The target was a metal-sensitive transcriptional repressor from Bacillota.

Target sequence: MEEKYTKDTLPEKSSVCCGTEKQCGHKTKERSDKEYKDLVHRLNRIEGQVRGLKRMLESDAYCTDILVQVSAVNAALNSFNKVLLANHIRTCVAEDIRAGKDETIDELVATLQKLMK

Starting binder sequence: QSLMEKLKSFAASAAKNATTIAQQAEAMKQFNDIGDQIIEQAVNDDLSDETIDEIVDEIDDIFFSLVDAHFRIQRRNRRAAQ

Backbone model:
């Protein structure tokens, strides 16, 4: 049991619409089981590599050795981002365009411009 | 040859041959790319969560063995540069 017997338990992987949210005003996304597993296991590997960074720091590893590992973690996060974005484009964005919701493109572009330096 | 055998072969080669910081950073990136392919294949093949967790553990073990090999090389390089 996660916490308590409250009614406010987190939803498992409930189905939600891309775009307009009908429940509590948040946009959420249903992912296929395979997409979810792929993304989670990528994050599990990244988590292990971040724990490796912590151990290196605790053992006083030389700075440049740590920076090489940071570079590897950054590359793994970029790979995760590429998969996440590709899946979003193929599903939610494509569906919104077919429904005539062209503002989804503008939202995506604005988001990418904020994240890309 | 399986993707896991490819990863082990790549890691063994990188442990000996990636001797500069730039080579080691590139090797770590390529290692992670192969690791991503292994996970993607395991998910697409409908392997159980337990089997995939074991695969992740094996990839992580190989990764940190490679990190150790790279540390030994850089310690040697720093001593030789004196």
């Amino acid at each position: 049991m996660e916490e308590k017997y409250t009614k406010d338990t987190l939803p498992e992987k409930s189905s939600v619409c891309c775009g307009t949210e009908k429940q509590c005003g948040h946009k959420t996304k249903e992912r296929s089981d395979k997409e979810y597993k792929d993304l989670v296991h990528r994050l599990n590997r990244i988590e292990g590599q971040v724990r490796g960074l912590k151990r290196m720091l605790e053992s006083d590893a030389y700075c440049t050795d740590i920076l090489v590992q940071v570079s590897a973690v950054n590359a793994a996060l970029n790979s995760f981002n590429k998969v996440l974005l590709a899946n979003h484009i193929r599903t939610c964005v494509a569906e919104d365009i077919r429904a005539g919701k062209d503002e989804t493109i503008d939202e995506l572009v604005a988001t990418l411009q904020k994240l890309m330096k | 040859q399986s993707l896991m055998e490819k990863l082990k072969s790549f890691a063994a080669s990188a442990a000996k041959n990636a001797t500069t910081i730039a080579q080691q950073a590139e090797a770590m990136k390529q290692f992670n790319d192969i690791g991503d392919q292994i996970i993607e294949q395991a998910v697409n093949d409908d392997l159980s969560d337990e089997t995939i967790d074991e695969i992740v553990d094996e990839i992580d073990d190989i990764f940190f063995s490679l990190v150790d090999a790279h540390f030994r090389i850089q310690r040697r390089n720093r001593r030789a540069a004196q």

All structures and effects described here were computed rather than measured, with each outcome drawn from a comparison of predicted interfaces.

The first mutant carried Gln74Arg, in helix 3 of the binder, and was predicted to weaken binding. Gln74 had only grazed target Asp65. An arginine might have paired with that carboxylate, but the mutant could not be placed on the target with confidence, and the faint original contact did not explain why. The starting binder remained the parent sequence.

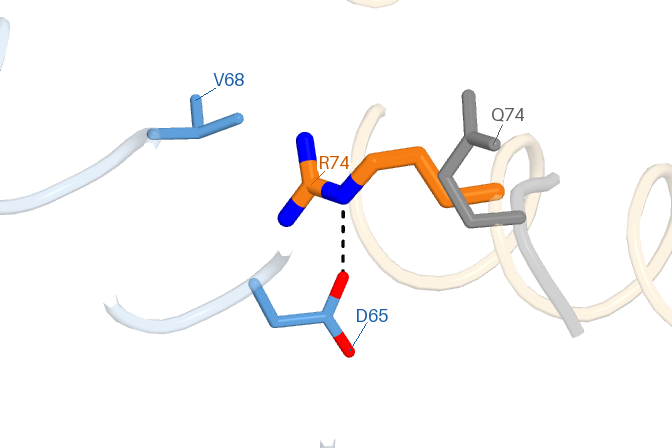
Gln74Arg beside target Asp65 and Val68, with the old side chain in gray, the new one in orange and target residues in blue. Each close-up shows one of several predicted models, with close polar atoms joined by dashes; a bond that most other predictions lack is treated as absent in the text.

Asn32Arg and Ile39Tyr, made together in helix 2, were predicted to be neutral. In the parent sequence, Asn32 hydrogen-bonded to target Arg45 and Gln49, while Ile39 rested against target His41. The mutant adopted a different pose, in which Arg32 formed a salt bridge with target Asp106 and touched Val109, and Tyr39 lay against target Ile97. The tie therefore said little about whether the original site could hold these larger side chains. Neither swap was kept.

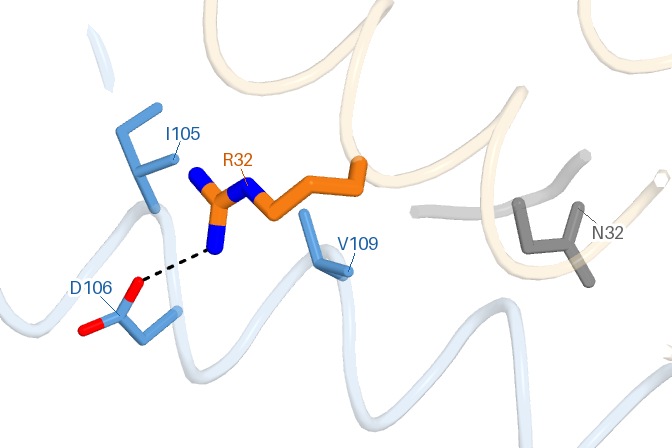
Asn32Arg with target Ile105, Asp106 and Val109, the old binder superimposed on the new pose.

The calculation disfavored Gly35Trp. Gly35, in helix 2, had made marginal contact with target Arg45, and the tryptophan mutant had no reliable pose. Having no side chain, glycine lets a partner come very close, so a bulky indole ring may have lacked room here. Glycine was retained.

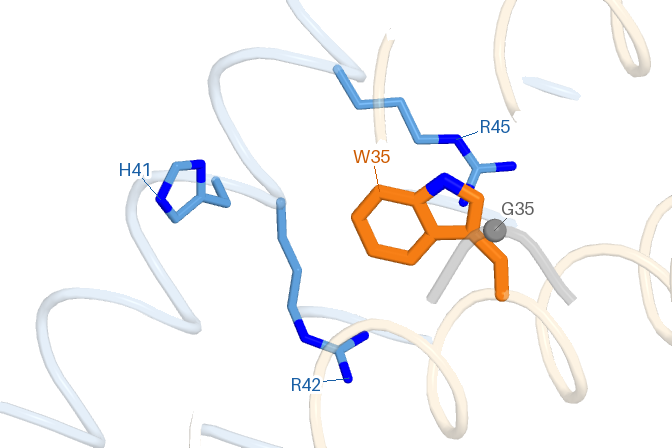
Gly35Trp with target His41, Arg42 and Arg45.

Ile39Val came out behind in the prediction. Isoleucine had packed against target His41, whereas the valine mutant could not be positioned with any certainty. Both side chains are hydrophobic and branched at the beta carbon, but valine is one carbon shorter, which suggested that reach mattered in this pose. The parent sequence stood.

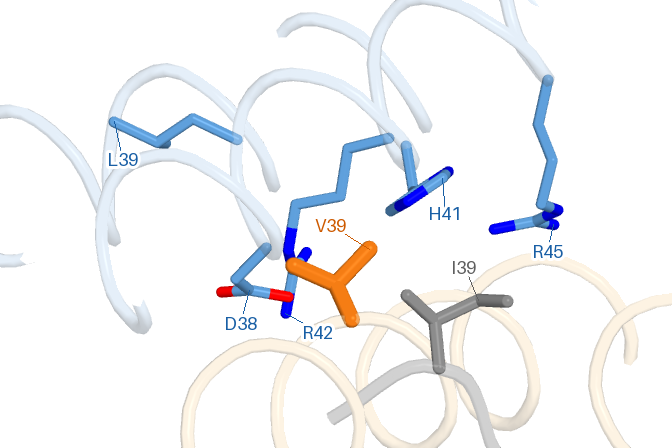
Ile39Val superimposed on the earlier pose, with target Asp38, Leu39, His41, Arg42 and Arg45.

The next mutant combined Ala25Met in helix 2 with Phe63Val in helix 3 and was expected to reduce affinity. Ala25 had lain just within reach of target Val68 and Ser71, and the Phe63 ring had rested on target Gln49 and Gln69. No dependable pose emerged for the mutant. Valine was probably too small to span both glutamines, although the methionine could also have been responsible. Both swaps were dropped.

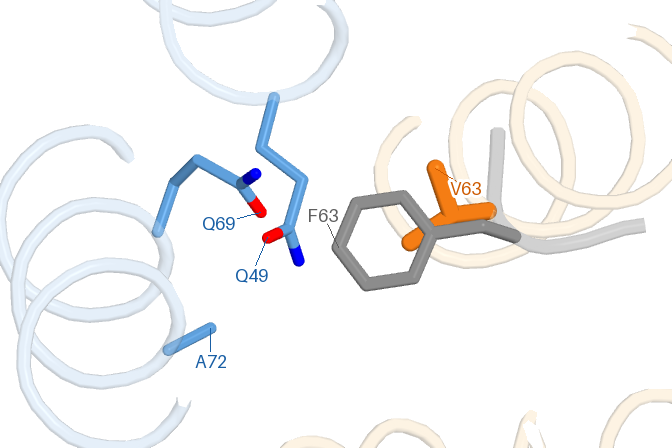
Phe63Val with target Gln49, Gln69 and Ala72.

Asp60Asn and Gln74Met, both in helix 3, were together predicted to strengthen binding. Asp60 had scarcely reached target Arg45, but Asn60 packed against it, while Met74 stayed as marginal to target Asp65 as glutamine had been. Elsewhere, binder Asn32 gained a backbone hydrogen bond with target Arg45, and binder Asp49 and Asp53 gained hydrogen bonds to target His41. Removing a charge from this acidic helix may have let it settle more closely, though neither swap was tested alone. The double mutant became the parent sequence.

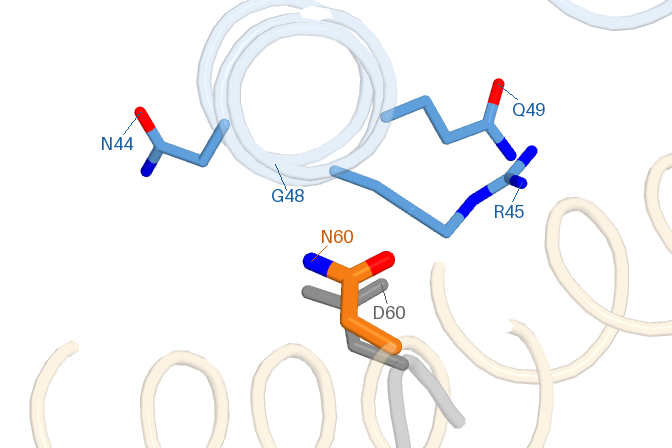
Asp60Asn with target Asn44, Arg45, Gly48 and Gln49.

Pairing Ile21Thr with Phe63Thr was predicted to be deleterious. In helix 2, Thr21 preserved the contact that isoleucine had made with target Val68. Thr63, however, lost target Gln69 and only brushed Gln49. Binder Asn60 picked up a contact with target Gly48, but binder Asn32 lost its backbone hydrogen bond with target Arg45. The missing aromatic surface seemed the likelier cause, although a more polar residue beside Val68 could have contributed. The pair was set aside.

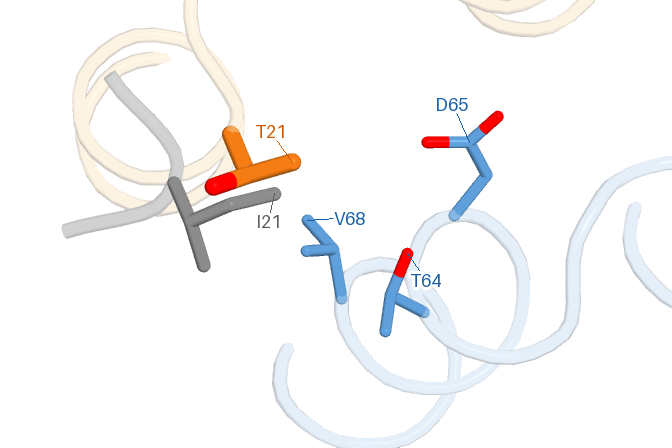
Ile21Thr with target Thr64, Asp65 and Val68.

Val43Asp was expected to reduce affinity sharply. Near the end of helix 2, Val43 had nestled among target Lys34, Lys37 and Asp38, and with aspartate there the calculation found no convincing arrangement. Although lysines carry positive charges, their long hydrocarbon stems can serve as a nonpolar surface. Aspartate probably suited that surface poorly and may also have been repelled by Asp38. Valine stayed.

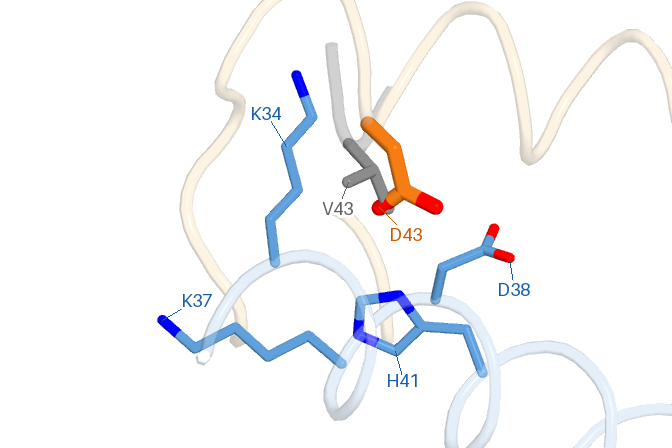
Val43Asp with target Lys34, Lys37, Asp38 and His41.

The Asn32Trp mutant fell far behind the parent sequence in the prediction. Asn32 had hydrogen-bonded to target Arg45 and Gln49 and to the backbone of target Ala72, while the tryptophan mutant yielded no trustworthy pose. A compact amide can both donate and accept hydrogen bonds, and the much larger indole presumably could not reproduce that network in the same space. The swap was rejected.

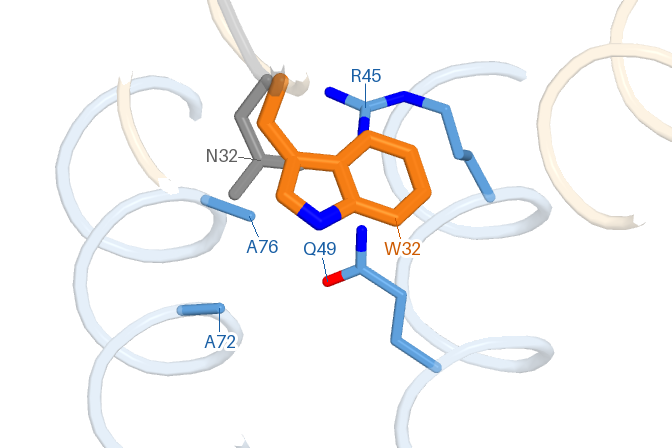
Asn32Trp superimposed on the earlier pose, with target Arg45, Gln49, Ala72 and Ala76.

Two helix 3 swaps, Asp53Glu and Phe63Ile, were jointly disfavored by the calculation. Asp53 had hydrogen-bonded to target His41, which the longer glutamate hardly touched. Ile63 kept the contact with target Gln49 but lost Gln69, and the backbone hydrogen bond between binder Asn32 and target Arg45 disappeared. Conserving charge at one position and hydrophobicity at the other had not conserved the contacts, and either loss could have mattered. The parent sequence was unchanged.

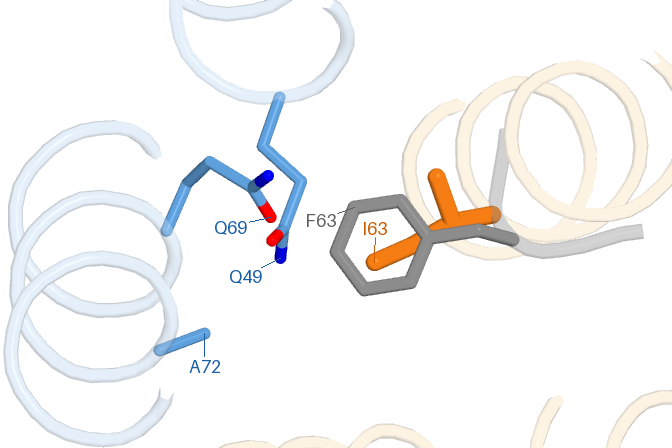
Phe63Ile with target Gln49, Gln69 and Ala72.

Met28Leu, in helix 2, was expected to enhance affinity. Both side chains packed against target Ala72, and the new contacts appeared elsewhere: binder Asn60 hydrogen-bonded to the backbone of target Arg45, and binder Val67 met target Gln69. Leucine is less flexible than methionine and may have fitted the small alanine more snugly, helping helix 3 to seat. This swap was carried forward into the parent sequence.

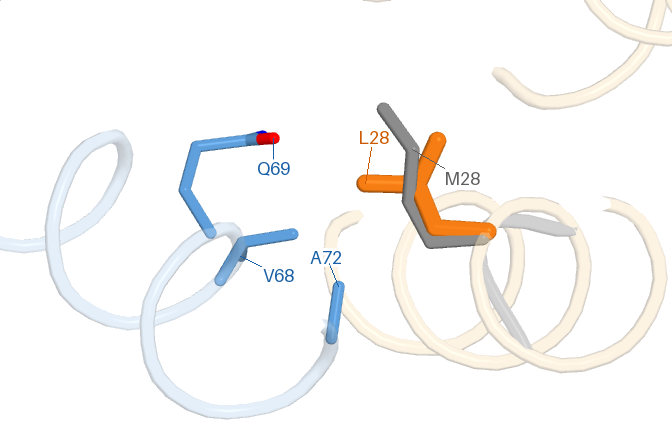
Met28Leu with target Val68, Gln69 and Ala72.

With Ala25Ile, predicted binding was essentially unchanged. Isoleucine made full contact with target Val68, which alanine had only skimmed, and binder Phe63 gained a contact with target Ala72. In exchange, binder Ile21 no longer packed against Val68, nor binder Asn60 against target Arg45. The added bulk appeared to redistribute the packing without improving it, and alanine was kept.

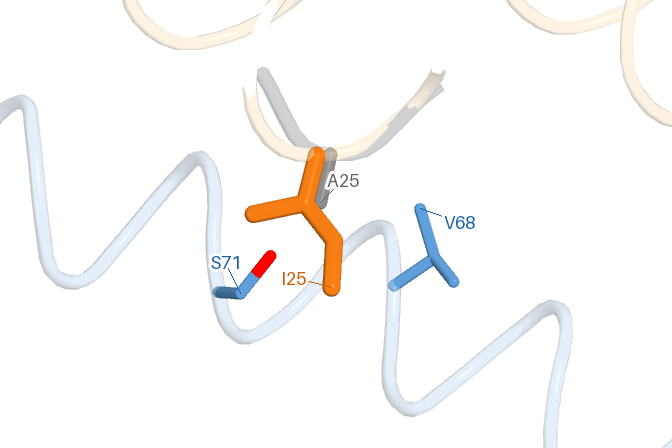
Ala25Ile with target Val68 and Ser71.

A mutant bearing Ala25Trp and Ile39Gly was predicted to weaken binding. Trp25 reached further than alanine, lying against target Val68 and Ser71, but Gly39 kept only a trace of contact with target His41, where isoleucine had covered both His41 and Arg45. Binder Glu40 and Asn44 gained backbone hydrogen bonds to target His41 and Lys34, respectively, and binder Val56 met His41. Meanwhile, binder Asn32 lost packing and a hydrogen bond with target Arg45, and binder Val43 lost target Asp38. The earlier Ile39Val result pointed to the glycine as a cause, without clearing the tryptophan. Neither swap was adopted.

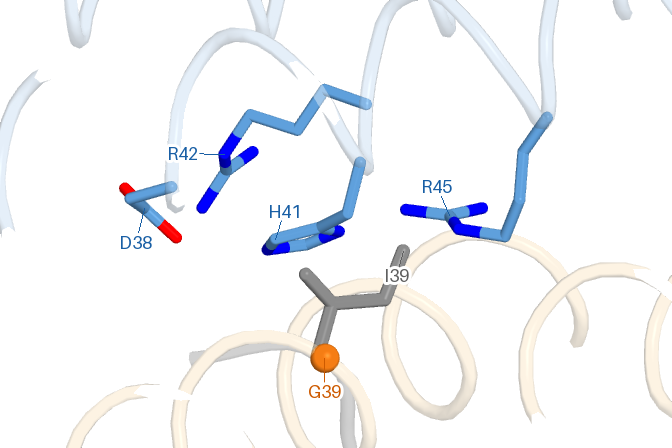
Ile39Gly with target Asp38, His41, Arg42 and Arg45.

Val43Asn, combined with Asp46Gln in the loop after helix 2, was predicted to be strongly deleterious. Val43 had packed among target Lys34, Lys37 and Asp38, and Asp46 had formed a salt bridge with Lys34 despite lying near the like-charged target Glu30. Neither new amide held a consistent contact. The pose shifted, and binder Asn32 lost its packing with target Arg45, while binder Leu47 and Asp49 lost hydrogen bonds to target Lys37 and His41, respectively. Like Val43Asp, this suggested a nonpolar anchor at position 43, though the lost salt bridge could have shared the blame. The mutant was discarded.

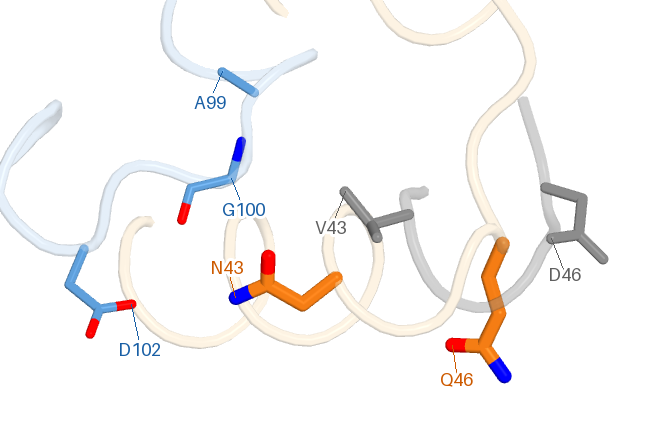
Val43Asn and Asp46Gln with target Ala99, Gly100 and Asp102, the old binder superimposed on the new pose.

Arg78Leu, near the end of helix 3, came out behind in the prediction. Arginine had lain against target Tyr62 and formed a salt bridge with target Asp65, whereas leucine found no lasting partner. The shorter, uncharged side chain apparently could replace neither interaction, so arginine remained.

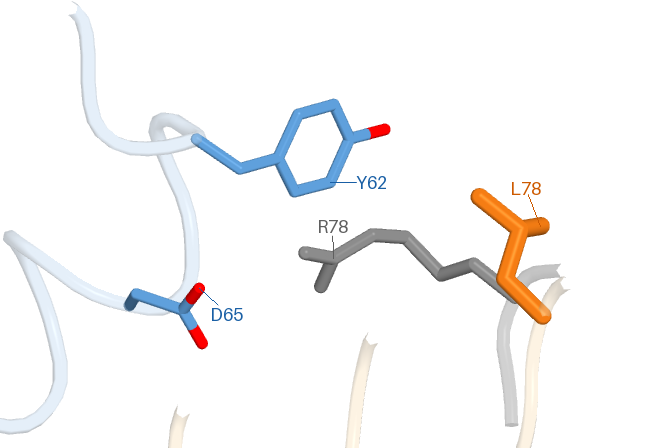
Arg78Leu with target Tyr62 and Asp65.

The calculation favored Phe71Arg, also in helix 3. Phenylalanine had contacted target Met56, Ala61 and Asp65. Arginine kept Met56 and Asp65 but gave up Ala61, and binder Phe64 lost its contact with target Gly48, so the contacts alone did not explain the gain. A positive group may have suited the neighborhood of Asp65 better than a phenyl ring, although Arg71 formed no salt bridge in the model. The swap joined the parent sequence.

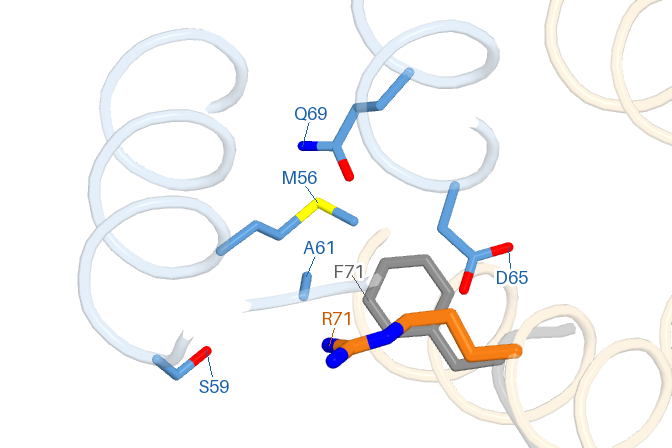
Phe71Arg with target Met56, Ser59, Ala61, Asp65 and Gln69.

The best design overall carried Met28Leu, Asp60Asn, Phe71Arg and Gln74Met. It came out far ahead of the starting binder in the prediction, and its interface was modelled with confidence.

Final binder sequence: QSLMEKLKSFAASAAKNATTIAQQAEALKQFNDIGDQIIEQAVNDDLSDETIDEIVDEINDIFFSLVDAHRRIMRRNRRAAQ

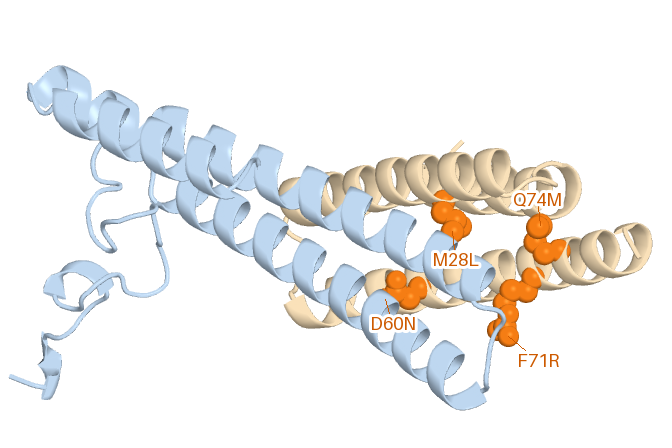
The whole final complex, with the target in pale blue, the binder in pale orange and the side chains that differ from the start as orange spheres.

Taken together, the predictions favored a binder that laid two helices across a largely helical target surface around His41, Arg45 and Gln49. On helix 2, they favored leucine at position 28 against target Ala72, a compact hydrogen-bonding amide at 32, a hydrophobic side chain with the reach of isoleucine at 39, and nonpolar valine at 43. Binder Asp36, Asp46 and Asp49 supplied salt bridges to the target's arginines and lysines, though none was tested alone. On helix 3, the predictions favored arginine at 71, against target Met56 and Asp65, and at 78, against target Tyr62. Support for Asp53, Asn60, Met74 and the aromatic ring of Phe63 came only from paired swaps and was less certain.

In this pose, the predictions argued against tryptophan at binder positions 32 and 35, shorter side chains at 39, polar or acidic ones at 43, arginine at 74 and leucine at 78. Every mutant with a smaller residue at 63 also fell behind, and extra bulk at 25 brought no predicted benefit.